Designing a minibinder against the FAD assembly factor SdhE

A surface that mixes oily side chains with many charges poses a chemical problem: a binder has to cover the nonpolar parts without stranding a charge away from water. The site on SdhE from Caulobacter mirabilis is such a surface, with leucine and tryptophan set among arginines, lysines and aspartates. All structures and effects described here were computed and may not hold for real binding.

Target sequence: MDDVRLKKIRLRAWRRGFREADLLLGPFADFYCPKFTTGQLDLLEALMDEADQDIYEWFLGRTPTPPQFDNEIMALLKAFDPSTGAPRLGA

Starting binder, 93 residues: SRREELKREIRRLLARIERLLPKERNDRNRSYAHFAIVVLEWAADEDASDSDIKYLREEVRYAIENDPELQRSPWDKYYKEALAYLEALLAAQ

Co-folded model of the target and the binder:
């Protein structure tokens, strides 16, 4: 059951589009999805329904994160190092 | 069975892509390779349903048809190979 859900999330995270968001969301999903609870997956899926450019601008702090997305998933995303595919050391 | 043969072919294609990925330096192209890996891993899963395969087919088809950068990339052919395997899986009993 959850296996199909995780596979769809991974596919959505790596699909075409705004490439900076793909290179953030793809590795993030690879690392965290096997570890996430169903509630954390709910939050991630809701975030991923938003436009990639908006997500990336919230991540960078260029625009304020809307309150409904200012949650633990966004916090984990901001602490994630896409170049290593893992959370930042010493965070 | 024919499906088992196709899934073995898919795993060979997956292995080829996995060998190429470390050599790919272009960020967009690396994203294409990862997407193809996720598609092929799912398609080769023994538990993948026909509904799963149809979903994957539509996602790959959309990418091929709507992404000019993919069409110009070395990854275009791998998406087309993946699509051909997905269609073959759906045609097999």
């Amino acid at each position: 059951m959850d296996d199909v859900r995780l596979k769809k999330i991974r596919l959505r995270a790596w699909r075409r589009g705004f490439r900076e968001a793909d290179l953030l969301l793809g590795p993030f999903a690879d690392f965290y999805c096997p570890k996430f609870t169903t509630g954390q997956l709910d939050l991630l899926e809701a975030l991923m329904d938003e436009a990639d450019q908006d997500i990336y601008e919230w991540f960078l702090g260029r625009t304020p994160t809307p309150p409904q997305f200012d949650n633990e998933i966004m916090a984990l995303l901001k602490a994630f190092d896409p170049s290593t595919g893992a959370p930042r050391l010493g965070a | 069975s024919r499906r088992e043969e196709l899934k073995r072919e898919i795993r060979r294609l997956l292995a080829r892509i996995e060998r190429l990925l470390p050599k790919e330096r272009n960020d967009r192209n690396r994203s294409y390779a990862h997407f193809a890996i996720v598609v092929l891993e799912w398609a080769a899963d023994e538990d993948a349903s026909d509904s799963d395969i149809k979903y994957l087919r539509e996602e790959v088809r959309y990418a091929i048809e709507n992404d000019p950068e993919l069409q110009r990339s070395p990854w275009d052919k791998y998406y087309k190979e993946a699509l051909a395997y997905l269609e073959a899986l759906l045609a097999a009993q």

In the starting model, the binder's second helix lay along the target. Its F35, V38 and W42 covered the stretch from target V4 to R15, while Y55, L56 and E59 on its third helix gathered around target L11. Every mutation below was made in the binder and judged against the baseline, the best design up to that point.

Design 1. F35->I, E41->M and E59->D altered a ring lying on target L11, W14 and R15, a salt bridge to target R10, and a contact with L11. When they were introduced into the baseline, predicted binding was weakened. D59 paired with R15, but positions 35 and 59 both left L11, and M41 only grazed R10. Uncovering L11 may have contributed.

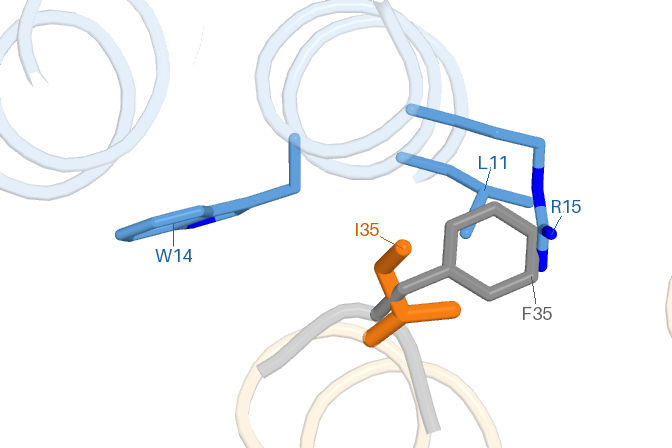
F35->I near target L11, W14 and R15, with the old side chain gray, the new one orange and target residues blue. In every panel, a dashed line is a polar contact in that particular model; the text follows the consensus of the predictions, so the two can differ.

Design 2. E41->H, Y55->A and L56->M changed the partner of target R10, the tyrosine on target K8 and L11, and the leucine on L11. The variant was predicted to be a far worse binder than the baseline. No reliable placement on the target emerged, so the cause was unclear, although alanine would leave most of the tyrosine's space empty.

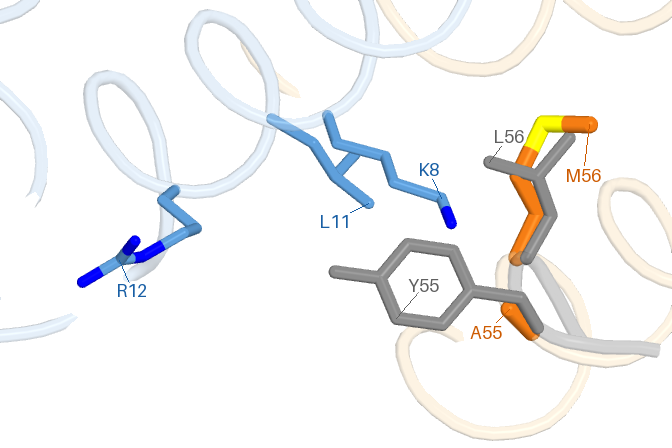
Y55->A and L56->M near target K8, L11 and R12.

Design 3. R28->E, H34->L and E59->L replaced residues resting on target R19, W14 and L11, respectively. In this variant, the modelled interaction was greatly weakened. Swapping a like charge beside R19 for an opposite one looked sensible on paper, but the complex was too uncertain to show what any one mutation did.

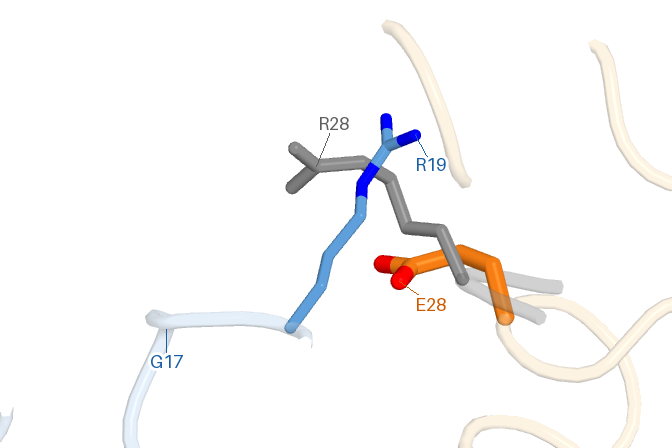
R28->E near target G17 and R19.

Design 4. D27->Y put an aromatic ring in place of an aspartate touching target L23. The mutation was predicted to make the binder hold the target no differently. Tyrosine also rested on L23 and found no further partner, suggesting that extra bulk had little to offer here.

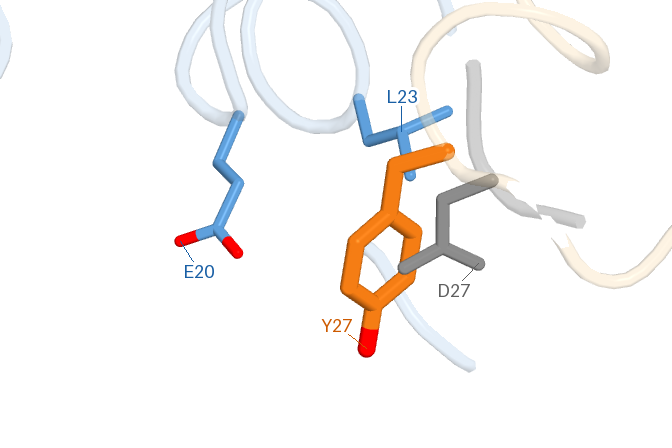
D27->Y near target E20 and L23.

Design 5. A63->V enlarged a third-helix residue that just reached target R16. With this mutation, predicted binding was left essentially unchanged. Valine merely brushed target R15, probably too lightly to matter.

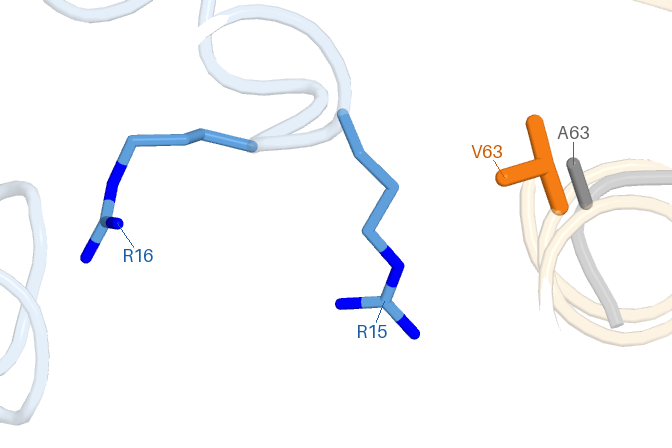
A63->V near target R15 and R16.

Design 6. H34->K and F35->T replaced the rings flanking target W14, with F35 also covering L11 and R15, and A63->L enlarged the alanine near target R16. The variant was computed to be about as good a binder as the baseline. K34 stayed on W14 and paired with target D30, but approached the positive R10. T35 hydrogen-bonded to the W14 backbone and kept R15, which L63 skimmed. Binder S31 gained W14, while positions 35 and 55 lost L11. New polar bonds may have offset lost packing.

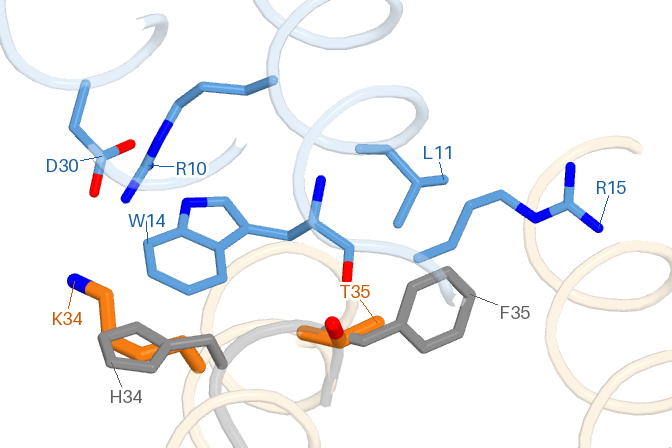
F35->T and H34->K among target R10, L11, W14, R15 and D30.

Design 7. V38->S shrank the valine on target R10 and L11, E41->M removed the charge paired with R10, and Y62->D changed a residue with no lasting target contact. The predicted interaction was weakened. S38 hardly reached L11 and W14, and M41 had no stable partner. A new salt bridge from D62 to target R15 apparently could not compensate.

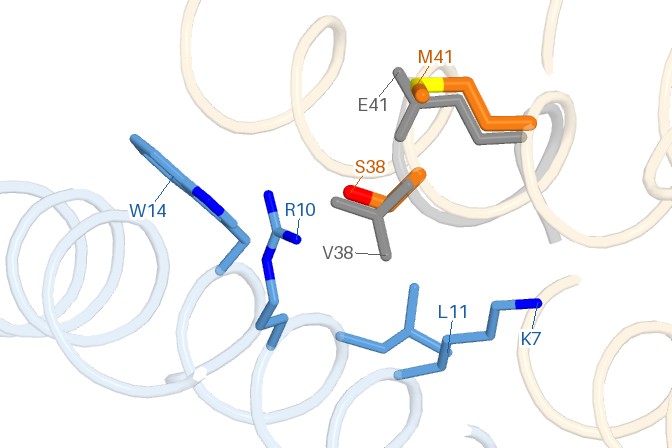
V38->S and E41->M near target K7, R10, L11 and W14.

Design 8. S31->I replaced a serine that hydrogen-bonded to target D22. This was predicted to make the binder grip the target better, and the design became the baseline. Isoleucine nestled against target W14, R19, D22 and L23, and binder R28 no longer had its like-charge encounter with R19. An exposed hydrogen bond competes with water, so trading it for a branched hydrocarbon that filled this space probably explained the gain.

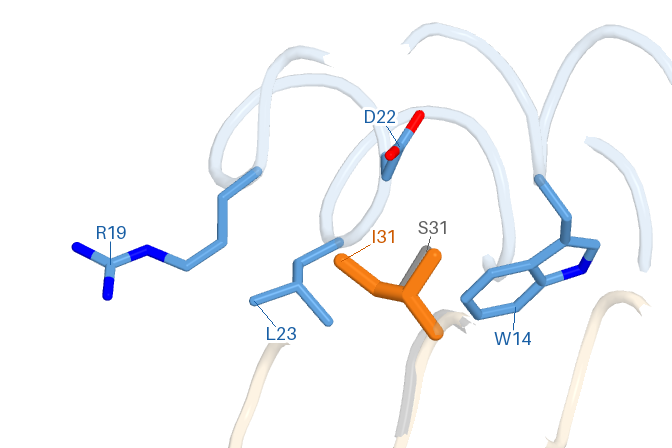
S31->I among target W14, R19, D22 and L23.

Design 9. I31->V trimmed that isoleucine, F35->Y added a hydroxyl to the ring on target L11, W14 and R15, and A63->L enlarged a residue now out of steady contact. When these entered the baseline, predicted binding was weakened. Y35 kept the same partners and L63 met R15, but V31 fell short of target R19. The shorter reach at 31 was a plausible cause, though it was not tested alone.

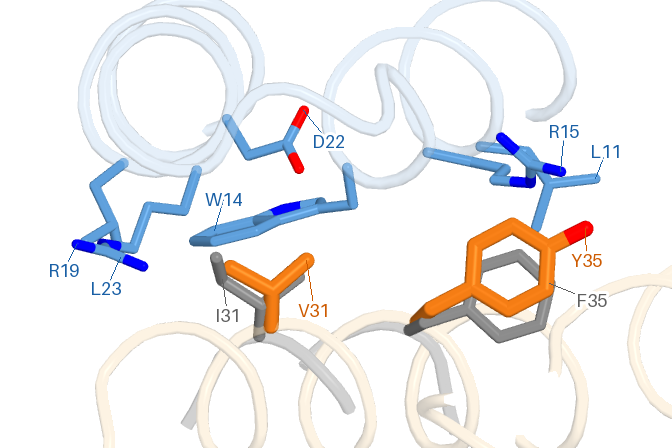
I31->V and F35->Y near target L11, W14, R15, R19, D22 and L23.

Design 10. E59->M replaced a glutamate that, in this baseline, both lay against target L11 and formed a salt bridge with target R15. The variant was predicted to be a much poorer binder. Methionine preserved the L11 contact but lost the bridge, and binder D27 slipped off target R19. Because the two side chains are similar in length, the missing charge was the likely reason.

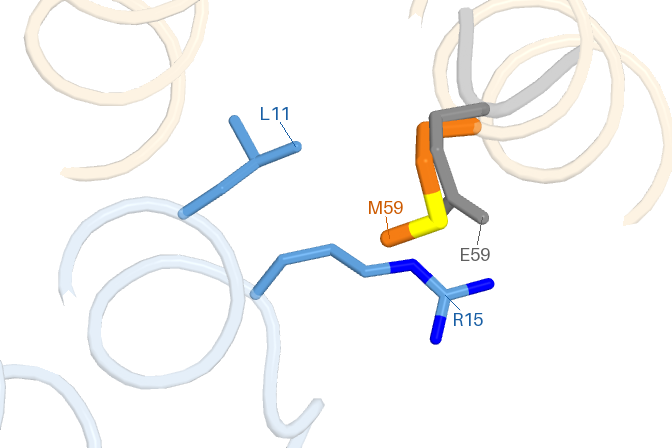
E59->M near target L11 and R15.

Design 11. H34->Y, Y55->H and L56->P changed residues lying on target W14, on K8 and L11, and at the fringe of L11, respectively. The modelled interaction was greatly weakened, and no dependable complex was obtained. Proline lacks the backbone NH that a helix needs and may have distorted the third helix, but the other mutations could also have contributed.

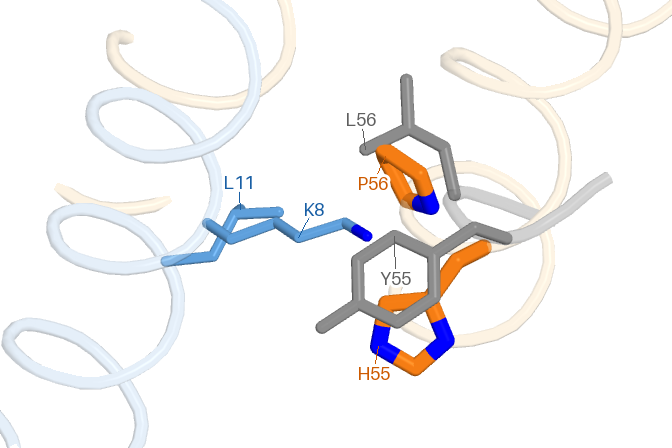
Y55->H and L56->P near target K8 and L11.

Design 12. V38->L lengthened the side chain on target R10 and L11, while A36->L and E69->T changed residues without steady target contacts. Together they were predicted to make the binder bind better, and all three passed into the baseline. L38 additionally reached target W14, binder W42 gained L11, and binder R28 settled on target R19 and paired with D22. Meanwhile F35 left W14, Y55 left L11, and E41 lost its bridge to R10. Fuller packing at 38 was a reasonable explanation, but L36 and T69, still away from the target, might have acted through the fold.

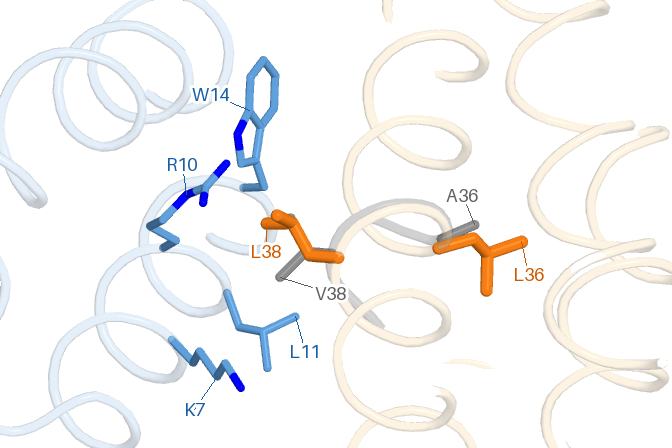
V38->L and A36->L, shown with target K7, R10, L11 and W14.

Design 13. F35->Y modified the ring now on target L11 and R15, alongside A44->S and E46->P at positions clear of the target. With these in place, predicted binding was essentially unchanged. Y35 regained target W14 while binder R28 lost its packing on target R19, perhaps an even exchange. S44 and P46 found no partners.

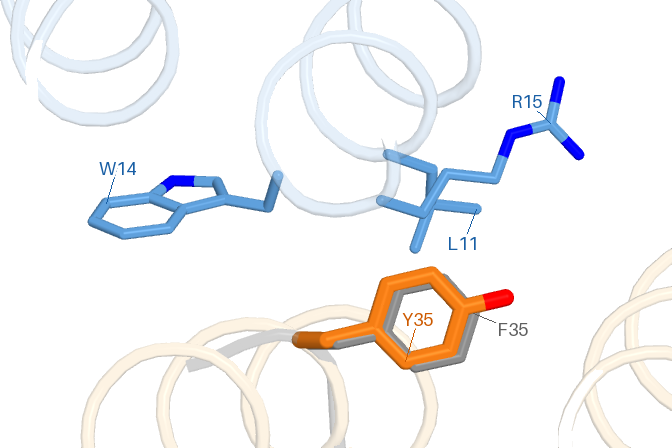
F35->Y near target L11, W14 and R15.

Design 14. H34->I and F35->V replaced the rings on target W14 and on L11 and R15, and D52->Y enlarged a residue skimming target V4. The variant was computed to be a far worse binder. I34 kept W14, V35 exchanged L11 for W14, Y52 lay on V4, K7 and K8, and binder Y55 regained L11. However, binder R28 lost both target R19 and D22. Added bulk at one end of the interface may have pried the other loose.

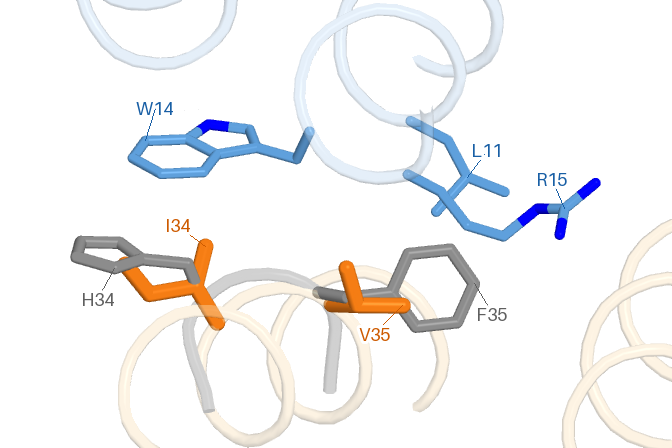
F35->V and H34->I near target L11, W14 and R15.

Design 15. D52->S made the aspartate beside target V4 smaller and neutral. The predicted interaction was preserved. Serine touched V4 just as faintly, implying that the charge was dispensable.

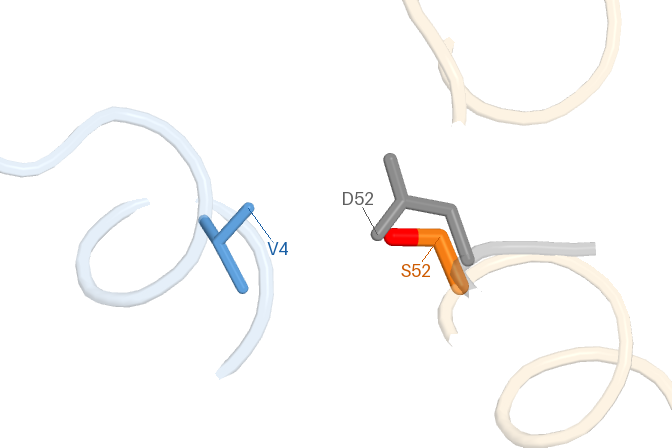
D52->S near target V4.

Design 16. D52->L gave the same position near target V4 a larger, nonpolar side chain. This was predicted to make the binder bind far worse. L52 met target K7, and binder R25 and W42 picked up target T84 and R10. But binder D27 left target R19 and L23, while R28 lost its bridge to D22 and faced the like charge of R19. As with tyrosine, bulk at 52 seemed to shift the whole binder.

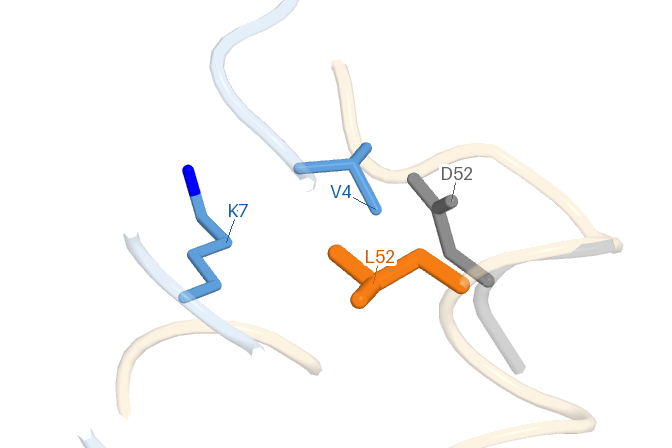
D52->L near target V4 and K7.

Design 17. D76->L removed a charge from the fifth helix, where the aspartate had no stable target contact. On its introduction, predicted binding stayed essentially the same. Leucine was likewise out of reach, which probably explained the indifference.

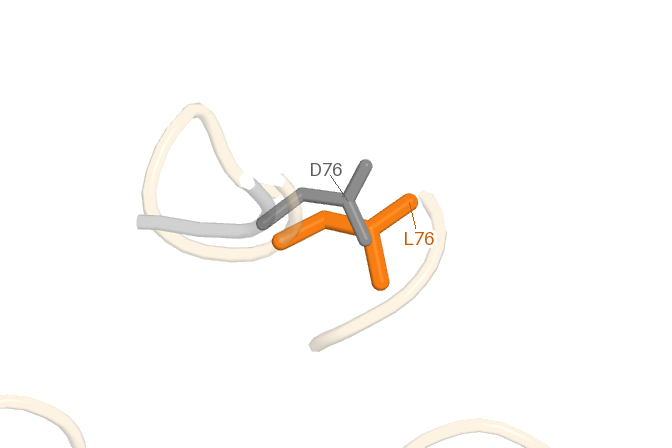
D76->L, with no target residue close enough to be drawn.

Design 18. F35->Y altered the ring on target L11 and R15, L38->N made the residue on R10, L11 and W14 polar, and S51->E changed a noncontacting serine. The variant was predicted to bind about as well as the baseline. N38 gave up L11 and W14 but lay against R10 and hydrogen-bonded to it, Y35 added W14, and E51 stayed free. The hydrogen bond and tyrosine may together have compensated for the leucine.

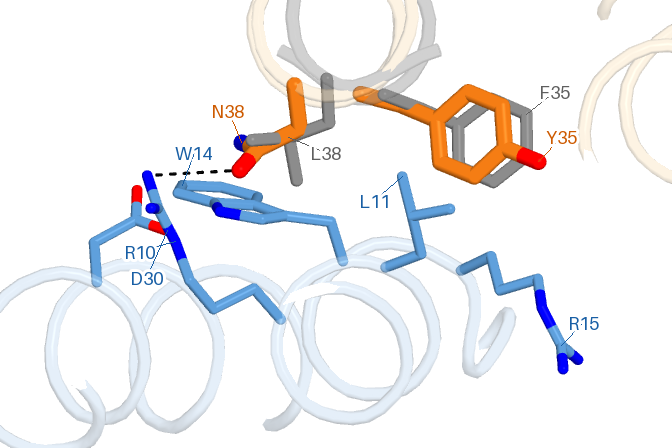
L38->N and F35->Y among target R10, L11, W14, R15 and D30.

The best design overall was design 12, carrying S31->I, A36->L, V38->L and E69->T. It was predicted to bind far better than the start, with a confidently modelled interface.

Final binder: SRREELKREIRRLLARIERLLPKERNDRNRIYAHFLILVLEWAADEDASDSDIKYLREEVRYAIENDPTLQRSPWDKYYKEALAYLEALLAAQ

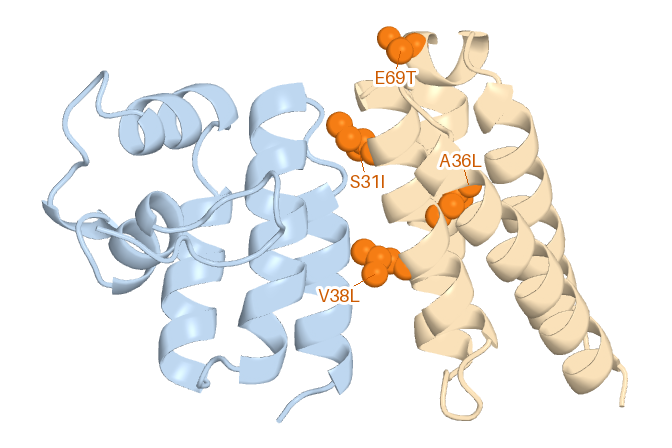
The final complex, with the target pale blue, the binder pale orange and side chains that differ from the start as orange spheres.

For this target, the predictions favored a nonpolar strip along the second helix, bordered by complementary charges. The clearest preferences were isoleucine at 31, between target W14, R19, D22 and L23, and glutamate at 59, paired with target R15. Leucine suited 38, although asparagine passed in combination with other mutations. Phenylalanine or tyrosine served at 35, and threonine was tolerated in a design that also carried K34. Binder H34 covered target W14, W42 spanned V4 to L11, and Y55 rested on K8. At the edges, binder D27, R28 and D45 paired with target R19, D22 and K7, though W42 and D45 were never varied and the charge at 27 appeared optional.

The predictions argued against bulk at 52, removing the charge at 59, and replacing Y55 and L56 together. They also cautioned against prizing a new contact for its own sake, since several designs gained one while loosening the interface elsewhere.